Mutating a minibinder against a CARD domain-containing protein

The target is a CARD domain-containing protein from Plakobranchidae.

Target sequence: MAGHGGIARLLERVRPKLVQELDINKVFPRLLRRGILTVSEEKQILGPADPKTRTETLLDFLCQKDRNVFADFCKTLEECPPQLLTCIVLESQQGKSNI

Starting binder sequence: NEEEEERKKRRKKIEKLVEKFIKRATKRLEKILKKKGIKEAVKEILKLIDEVFEMIDEVEEEAEDEEDVDDLIVELLQFILILFAIRNRLRNQ

Here is the predicted structure of the unmutated complex.
Amino acid sequence: MAGHGGIARLLERVRPKLVQELDINKVFPRLLRRGILTVSEEKQILGPADPKTRTETLLDFLCQKDRNVFADFCKTLEECPPQLLTCIVLESQQGKSNI
Amino acid sequence: NEEEEERKKRRKKIEKLVEKFIKRATKRLEKILKKKGIKEAVKEILKLIDEVFEMIDEVEEEAEDEEDVDDLIVELLQFILILFAIRNRLRNQ
């Protein structure tokens, strides 16, 4: 398979909004508790000092994960202010995809 | 060619399945929001989310090549995001 999956395509569409609005320091501990990242991935996300770079790295790994991980990520977002999920929905609908 | 025509027919069949599913799921969501208390609605929307993921599985199984239906899978994932957003707003009331 040479193409990206639907989850990866969706996450790429909403990446700018997530990088801008997601508080990685608040979200990452909750992701750890759900056990959806490998130890290597966790270390790579925490390596950069810059929070936006940490978020970018997280999204890169999420694009490689299955739908159960995507569902858990969405459940993690439910622990954030409701405006974040609303913004993500709106961004997903305004994507640059030609579909 | 015959192979390309078969791919178009398979795609059209899957498209109709997704359209029918979203229509039914939307009607079910409306009933949940009108008739259920907040606690029950939050639980029922999560069950609906699980059903949308099951539909994604069915789409992937029916398609010979996942790339042929990527857009349909994205549409279903967008629906899942909407359901999570609604669920989250209800949880914070």

All structures and effects described here are unverified computational predictions, not measurements.

The first variant changes binder Asp57 to Tyr, Asp70 to Thr and Phe84 to Glu. In the starting design, the aspartates form salt bridges with target Arg67 and Arg9 respectively, and Phe84 lies against target Cys74, Lys75 and Glu78. The predicted outcome is a large loss of binding, with no reliable placement on the target. Removing both salt bridges and putting an acid beside Glu78 could each do harm. The starting design remains the parent.

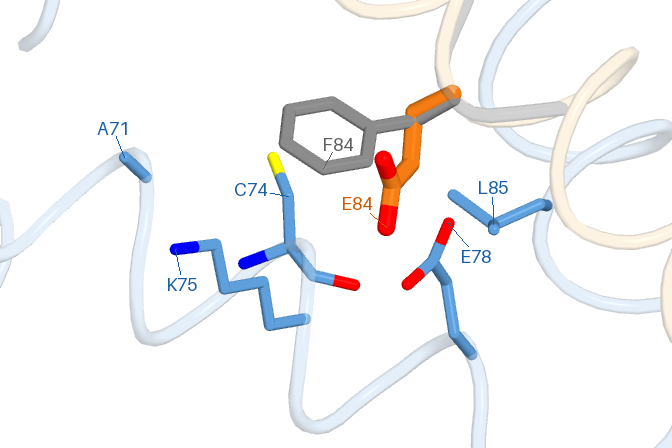
Phe84 to Glu, overlaid on the parent's pose near target Cys74, Lys75 and Glu78, with the old side chain gray, the new one orange and target residues blue. Here and below, any dashes link polar atoms that lie close in one sampled model; some don't hold up in repeat predictions, and the text doesn't count them.

Next come binder Leu77 to Val, Ile82 to Thr and Arg87 to Ala. Leu77 covers target Gly6, Ile7 and Phe70, Ile82 touches Val89, and Arg87 pairs with Glu78. The model suggests that this variant binds far less tightly than the parent, and it is dropped. Its position is uncertain, but shrinking two hydrophobic side chains while deleting a charge pair probably leaves too little to hold it.

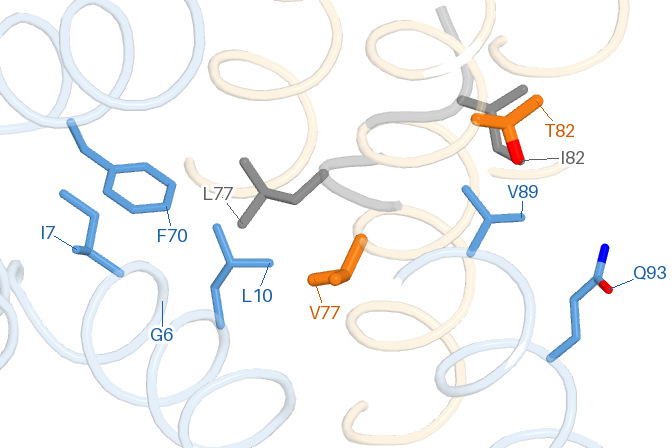
Leu77 to Val and Ile82 to Thr, with target Gly6, Ile7, Phe70 and Val89.

Binder Glu60 to Asp, Asp70 to Glu and Leu81 to Thr alter the salt bridges to target Arg67 and Arg9 and a contact with Leu10 and Phe70. The prediction is a large regression from the parent, which stays. No dependable complex emerges. Both acids keep their charge, so the cause may be their altered reach, or a small polar threonine facing hydrophobic residues.

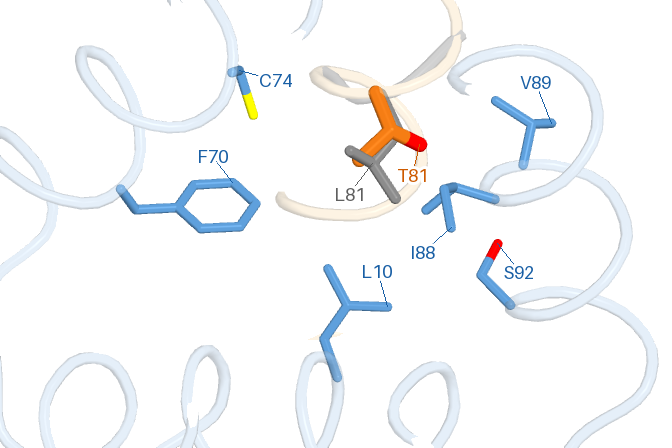
Leu81 to Thr, overlaid on the parent's pose near target Leu10 and Phe70.

Another variant makes binder Leu77 to Trp, Ile82 to Leu and Arg87 to Lys, replacing the partners of target Gly6, Ile7 and Phe70, of Val89, and of Glu78. The computed outcome is a loss of binding, so the parent is kept. Lys87 preserves the salt bridge and Leu82 only grazes Val89. Trp77 leaves Gly6 and Ile7 to lie on Phe70, Ala71 and Cys74, and the binder moves, breaking its Asp57 bridge to target Arg67. The indole may be too large for the leucine's site.

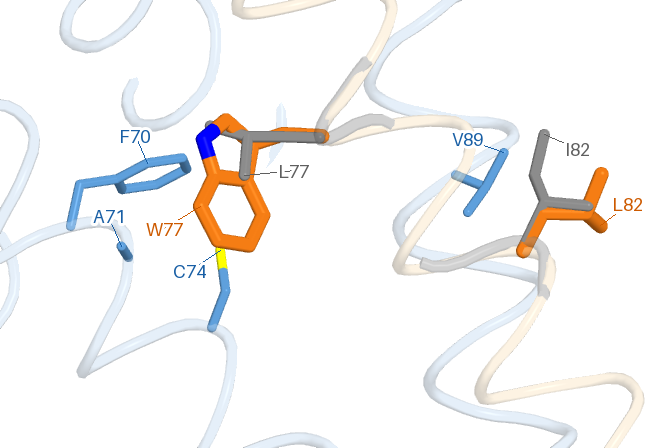
Leu77 to Trp and Ile82 to Leu, with the old binder overlaid on the new pose, near target Phe70, Ala71, Cys74 and Val89.

Near the binder's C-terminus, the mutations are Asn88 to Arg, Arg89 to His and Asn92 to His. Asn88 touches target Glu78 and Leu85, Arg89 hydrogen-bonds to Thr86, and Asn92 touches Pro82. This variant is expected to bind about as tightly as the parent and is not adopted. Arg88 hydrogen-bonds to the backbone of target Glu78 and Cys80, while neither histidine holds a contact. Gains and losses may cancel.

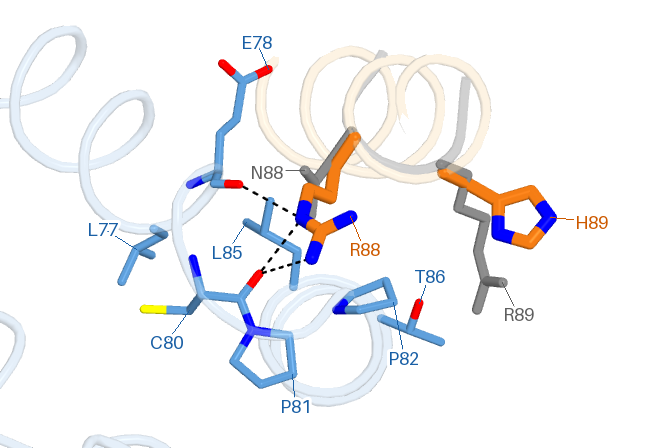
Asn88 to Arg and Arg89 to His, with target Glu78, Cys80, Pro82 and Thr86.

Binder Asp71 to His, Gln78 to Asp and Arg91 to Tyr follow. Asp71 has no lasting target contact, Gln78 hydrogen-bonds to the backbone of target Ser92, and Arg91 pairs with target Glu78. The result is a large predicted regression, and the parent stands. The model cannot place this binder reliably. Aspartate cannot donate glutamine's hydrogen bond and tyrosine lacks arginine's charge, so either could contribute.

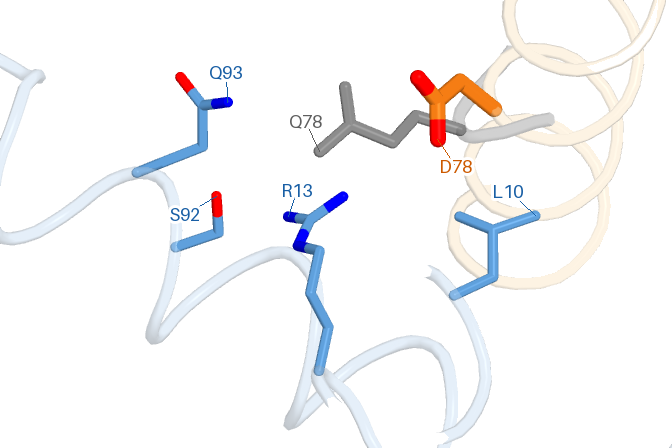
Gln78 to Asp, with target Leu10, Arg13, Ser92 and Gln93.

Binder Asn88 to Leu changes only the residue beside target Glu78 and Leu85. The predicted outcome is a loss of binding, and the mutation is discarded. Leu88 touches target Glu78 and Pro82, but binder Ala85 loses target Leu85 and binder Asn92 loses Pro82. A bulky, branched side chain may fit awkwardly here and disturb its neighbors.

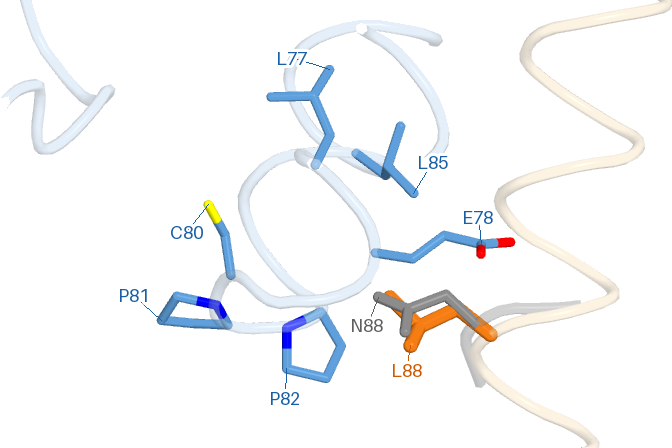
Asn88 to Leu, with target Glu78, Pro82 and Leu85.

Ala41 to Lys changes a residue in the binder's second helix that does not engage the target. Taken alone, this variant is predicted to bind more tightly, and it becomes the parent. Lys41 does not engage the target either, so the contacts leave the gain unexplained.

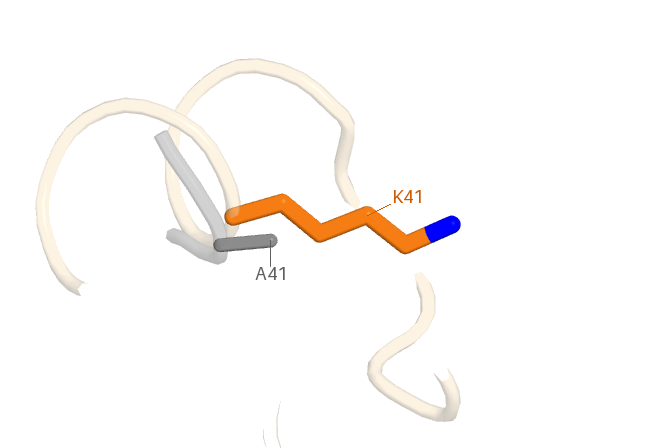
Ala41 to Lys, with no target residue near enough to draw.

Binder Asn88 to Arg is now made by itself. In the new parent, Asn88 hydrogen-bonds to the backbone of target Glu78 and Cys80 and touches Pro82 and Leu85. The model gives no real change from the parent, which is retained. Arg88 makes the same backbone bonds, so it probably just takes over the asparagine's role. Binder Ile73 and Phe84 gain contacts with target Gly6 and Leu85, while binder Arg91 loses its bridge to Glu78.

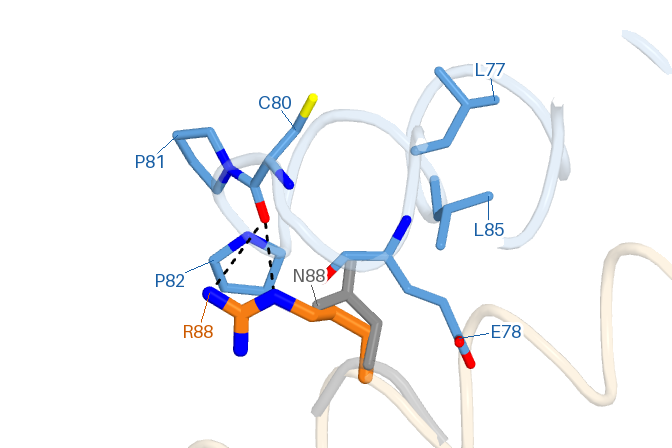
Asn88 to Arg, with target Glu78, Cys80, Pro82 and Leu85.

Binder Asp70 to Ile replaces an acid that rests against target Arg9 in this parent. The computed outcome is a large loss of binding, and Asp70 stays. Ile70 touches target Gly5, Gly6 and Arg9, while binder Asn88 loses its bond to the Cys80 backbone. Wider contact evidently does not compensate, perhaps because a short acidic side chain suits both the arginine and the exposed backbone where the target's helix begins.

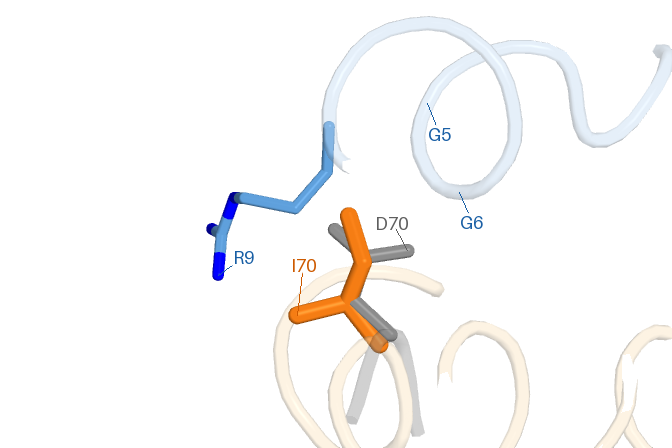
Asp70 to Ile, with target Gly5, Gly6 and Arg9.

The next variant combines binder Asp70 to His, Val74 to Asn and Ala85 to Leu. Asp70 touches target Arg9, Val74 covers Gly6 and Arg9, and Ala85 meets Leu85. It is expected to bind far less tightly than the parent and is set aside. His70 stays by Arg9, Asn74 only brushes target Leu10, Arg13 and Ser92, and the new leucine meets target Leu85 and Thr86. Binder Leu77 loses target Phe70. Lost charge, added polarity and added bulk could all contribute.

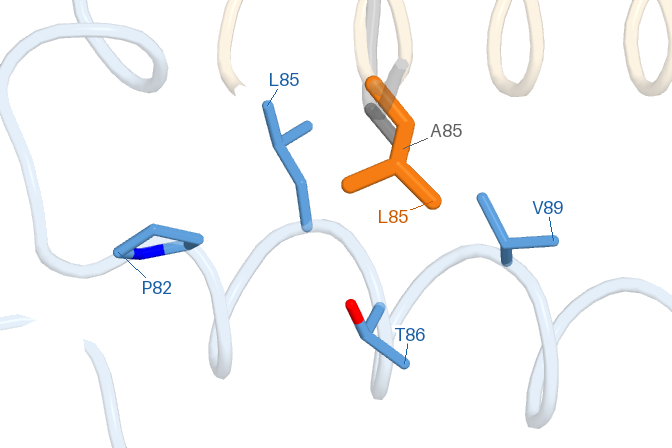
Ala85 to Leu, with target Pro82, Leu85, Thr86 and Val89.

Binder Glu60 to Thr, Glu66 to Gln and Leu77 to Phe come next. Glu60 pairs with target Arg67, Glu66 skims Ala2 and Gly3, and Leu77 sits among Gly6, Ile7, Leu10 and Phe70. The prediction is a large regression, leaving the parent in place. Thr60 touches Arg67 without a salt bridge, and Gln66 touches Ala2. Phe77 trades Gly6 and Leu10 for Ala71 and Cys74, and binder Phe53 loses target Arg67 and Phe70. As with tryptophan, a ring at 77 may crowd this site, though neither is tested alone.

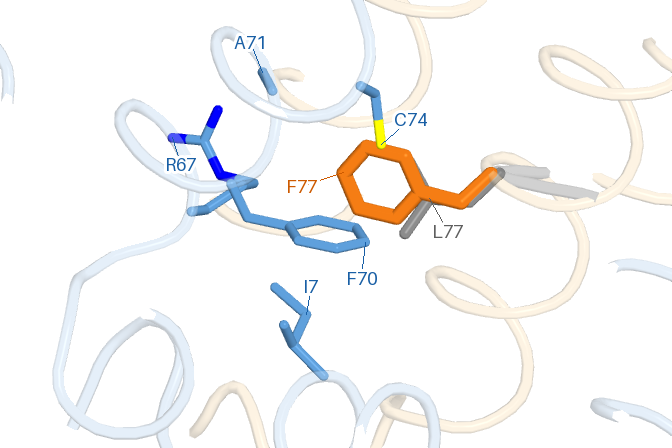
Leu77 to Phe, with the old binder overlaid on the new pose, near target Ile7, Phe70, Ala71 and Cys74.

Binder Glu3 to Leu, Ile82 to Val and Asn88 to Ala affect a residue without target contacts, the partner of target Val89, and the backbone bonds to Glu78 and Cys80. The predicted outcome is no real change in binding, and none is carried forward. Leu3 makes no contact, Val82 still reaches Val89, and Ala88 touches Glu78 and Pro82 without hydrogen bonds. Those bonds therefore seem dispensable, at least in this combination.

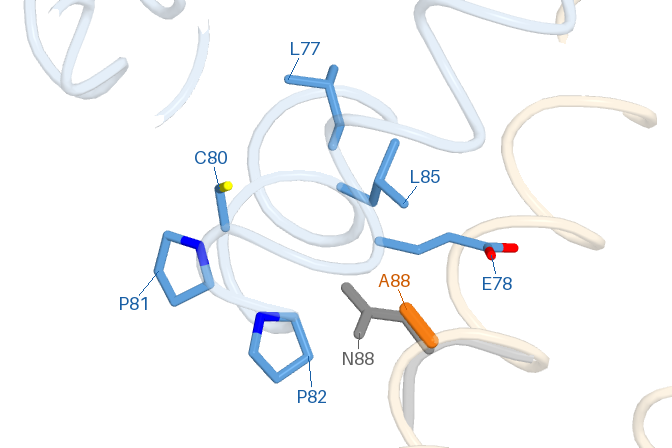
Asn88 to Ala, with target Glu78, Cys80 and Pro82.

Binder Thr26 to Lys, Ile73 to Val and Asn88 to Arg are made together. Thr26 has no target partner, Ile73 just reaches target Gly6, and Asn88 bonds to the backbone of Glu78 and Cys80. This variant is predicted to bind more tightly and becomes the parent, with all three mutations. Lys26 makes no contact, Val73 settles against Gly6, and Arg88 keeps the backbone bonds. Binder Asp70 gains a hydrogen bond to the Gly6 backbone, and Phe84 reaches target Leu85. The smaller valine may allow a closer approach, but no mutation can be credited individually, and Arg88 alone is neutral.

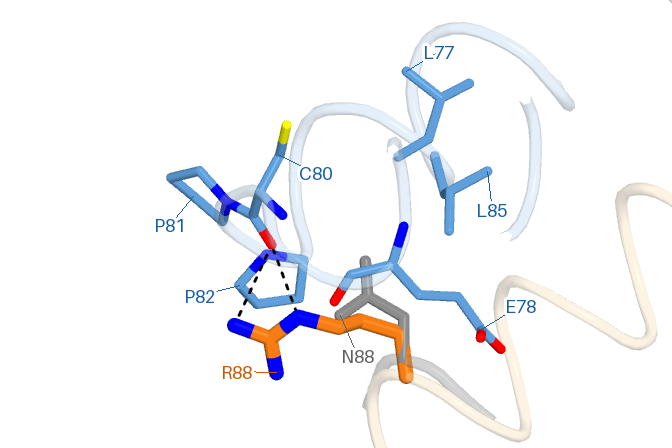
Asn88 to Arg, with target Glu78, Cys80, Pro81 and Pro82.

The following mutations are binder Lys26 to Arg, Phe53 to Leu and Arg87 to Asn. Lys26 is free of the target, Phe53 lies on target Arg67, Phe70 and Ala71, and Arg87 pairs with Glu78. The model gives a large regression, so the parent holds. The binder repositions, with Leu53 now on target Pro29 and neither Arg26 nor Asn87 in contact. Losing an aromatic anchor and a salt bridge together plausibly loosens the original arrangement.

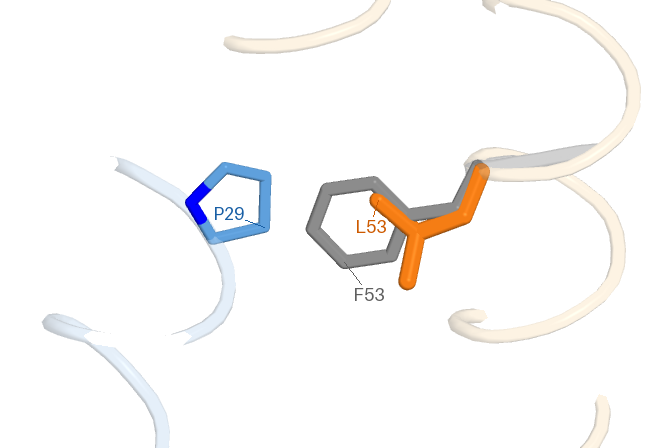
Phe53 to Leu, with the old binder overlaid on the new pose, near target Pro29.

Glu66 to Pro changes a binder loop residue with no consistent target contact in this parent. The computed outcome is no real change in binding, and it is not adopted. Pro66 also stays clear of the target, and the loop apparently accommodates its rigidity.

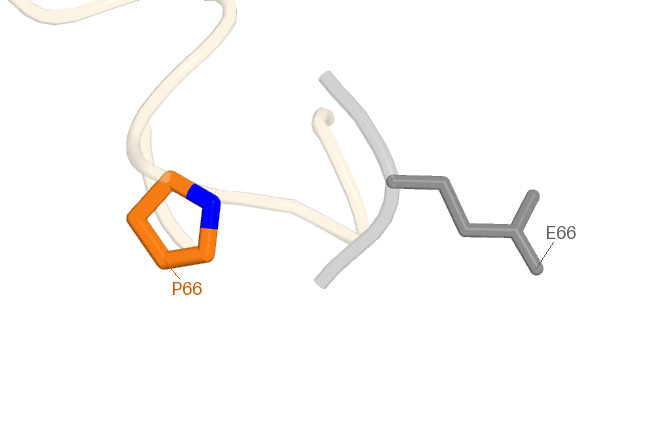
Glu66 to Pro, with the old binder overlaid on the new pose and no target residue near enough to draw.

The best design overall carries Thr26 to Lys, Ala41 to Lys, Ile73 to Val and Asn88 to Arg. It is predicted to bind far better than the starting design, through a confidently modeled interface.

Final binder sequence: NEEEEERKKRRKKIEKLVEKFIKRAKKRLEKILKKKGIKEKVKEILKLIDEVFEMIDEVEEEAEDEEDVDDLVVELLQFILILFAIRRRLRNQ

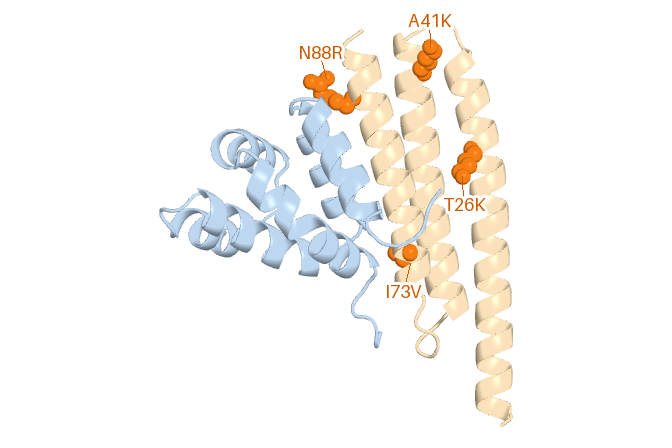
The final complex, with the target pale blue, the binder pale orange and side chains that differ from the start as orange spheres.

The predictions favor a hydrophobic stripe along the binder's third helix. Valines at 73 and 74 cover target Gly6, leucines at 77 and 81 meet the patch around Ile7, Leu10 and Phe70, Ile82 or possibly valine meets Val89, and a small Ala85 faces Leu85. Aromatic side chains suit binder position 53, over target Phe70 and Ala71, and position 84, over Cys74 and Lys75.

Around this stripe they favor complementary charges: binder Asp57 for target Arg67, Asp68 and Asp70 for Arg9, and Arg87 and Arg91 for Glu78. Binder Gln78 and Arg89 supply hydrogen bonds to target Ser92 and Thr86. Binder position 88 accepts Asn, Arg and apparently Ala.

The clearest changes to avoid, each predicted to weaken binding alone, are Ile at binder position 70 and Leu at 88. Evidence from combined mutations also argues against aromatic or smaller residues at 77, polar residues in the stripe, and removing the charge pairs.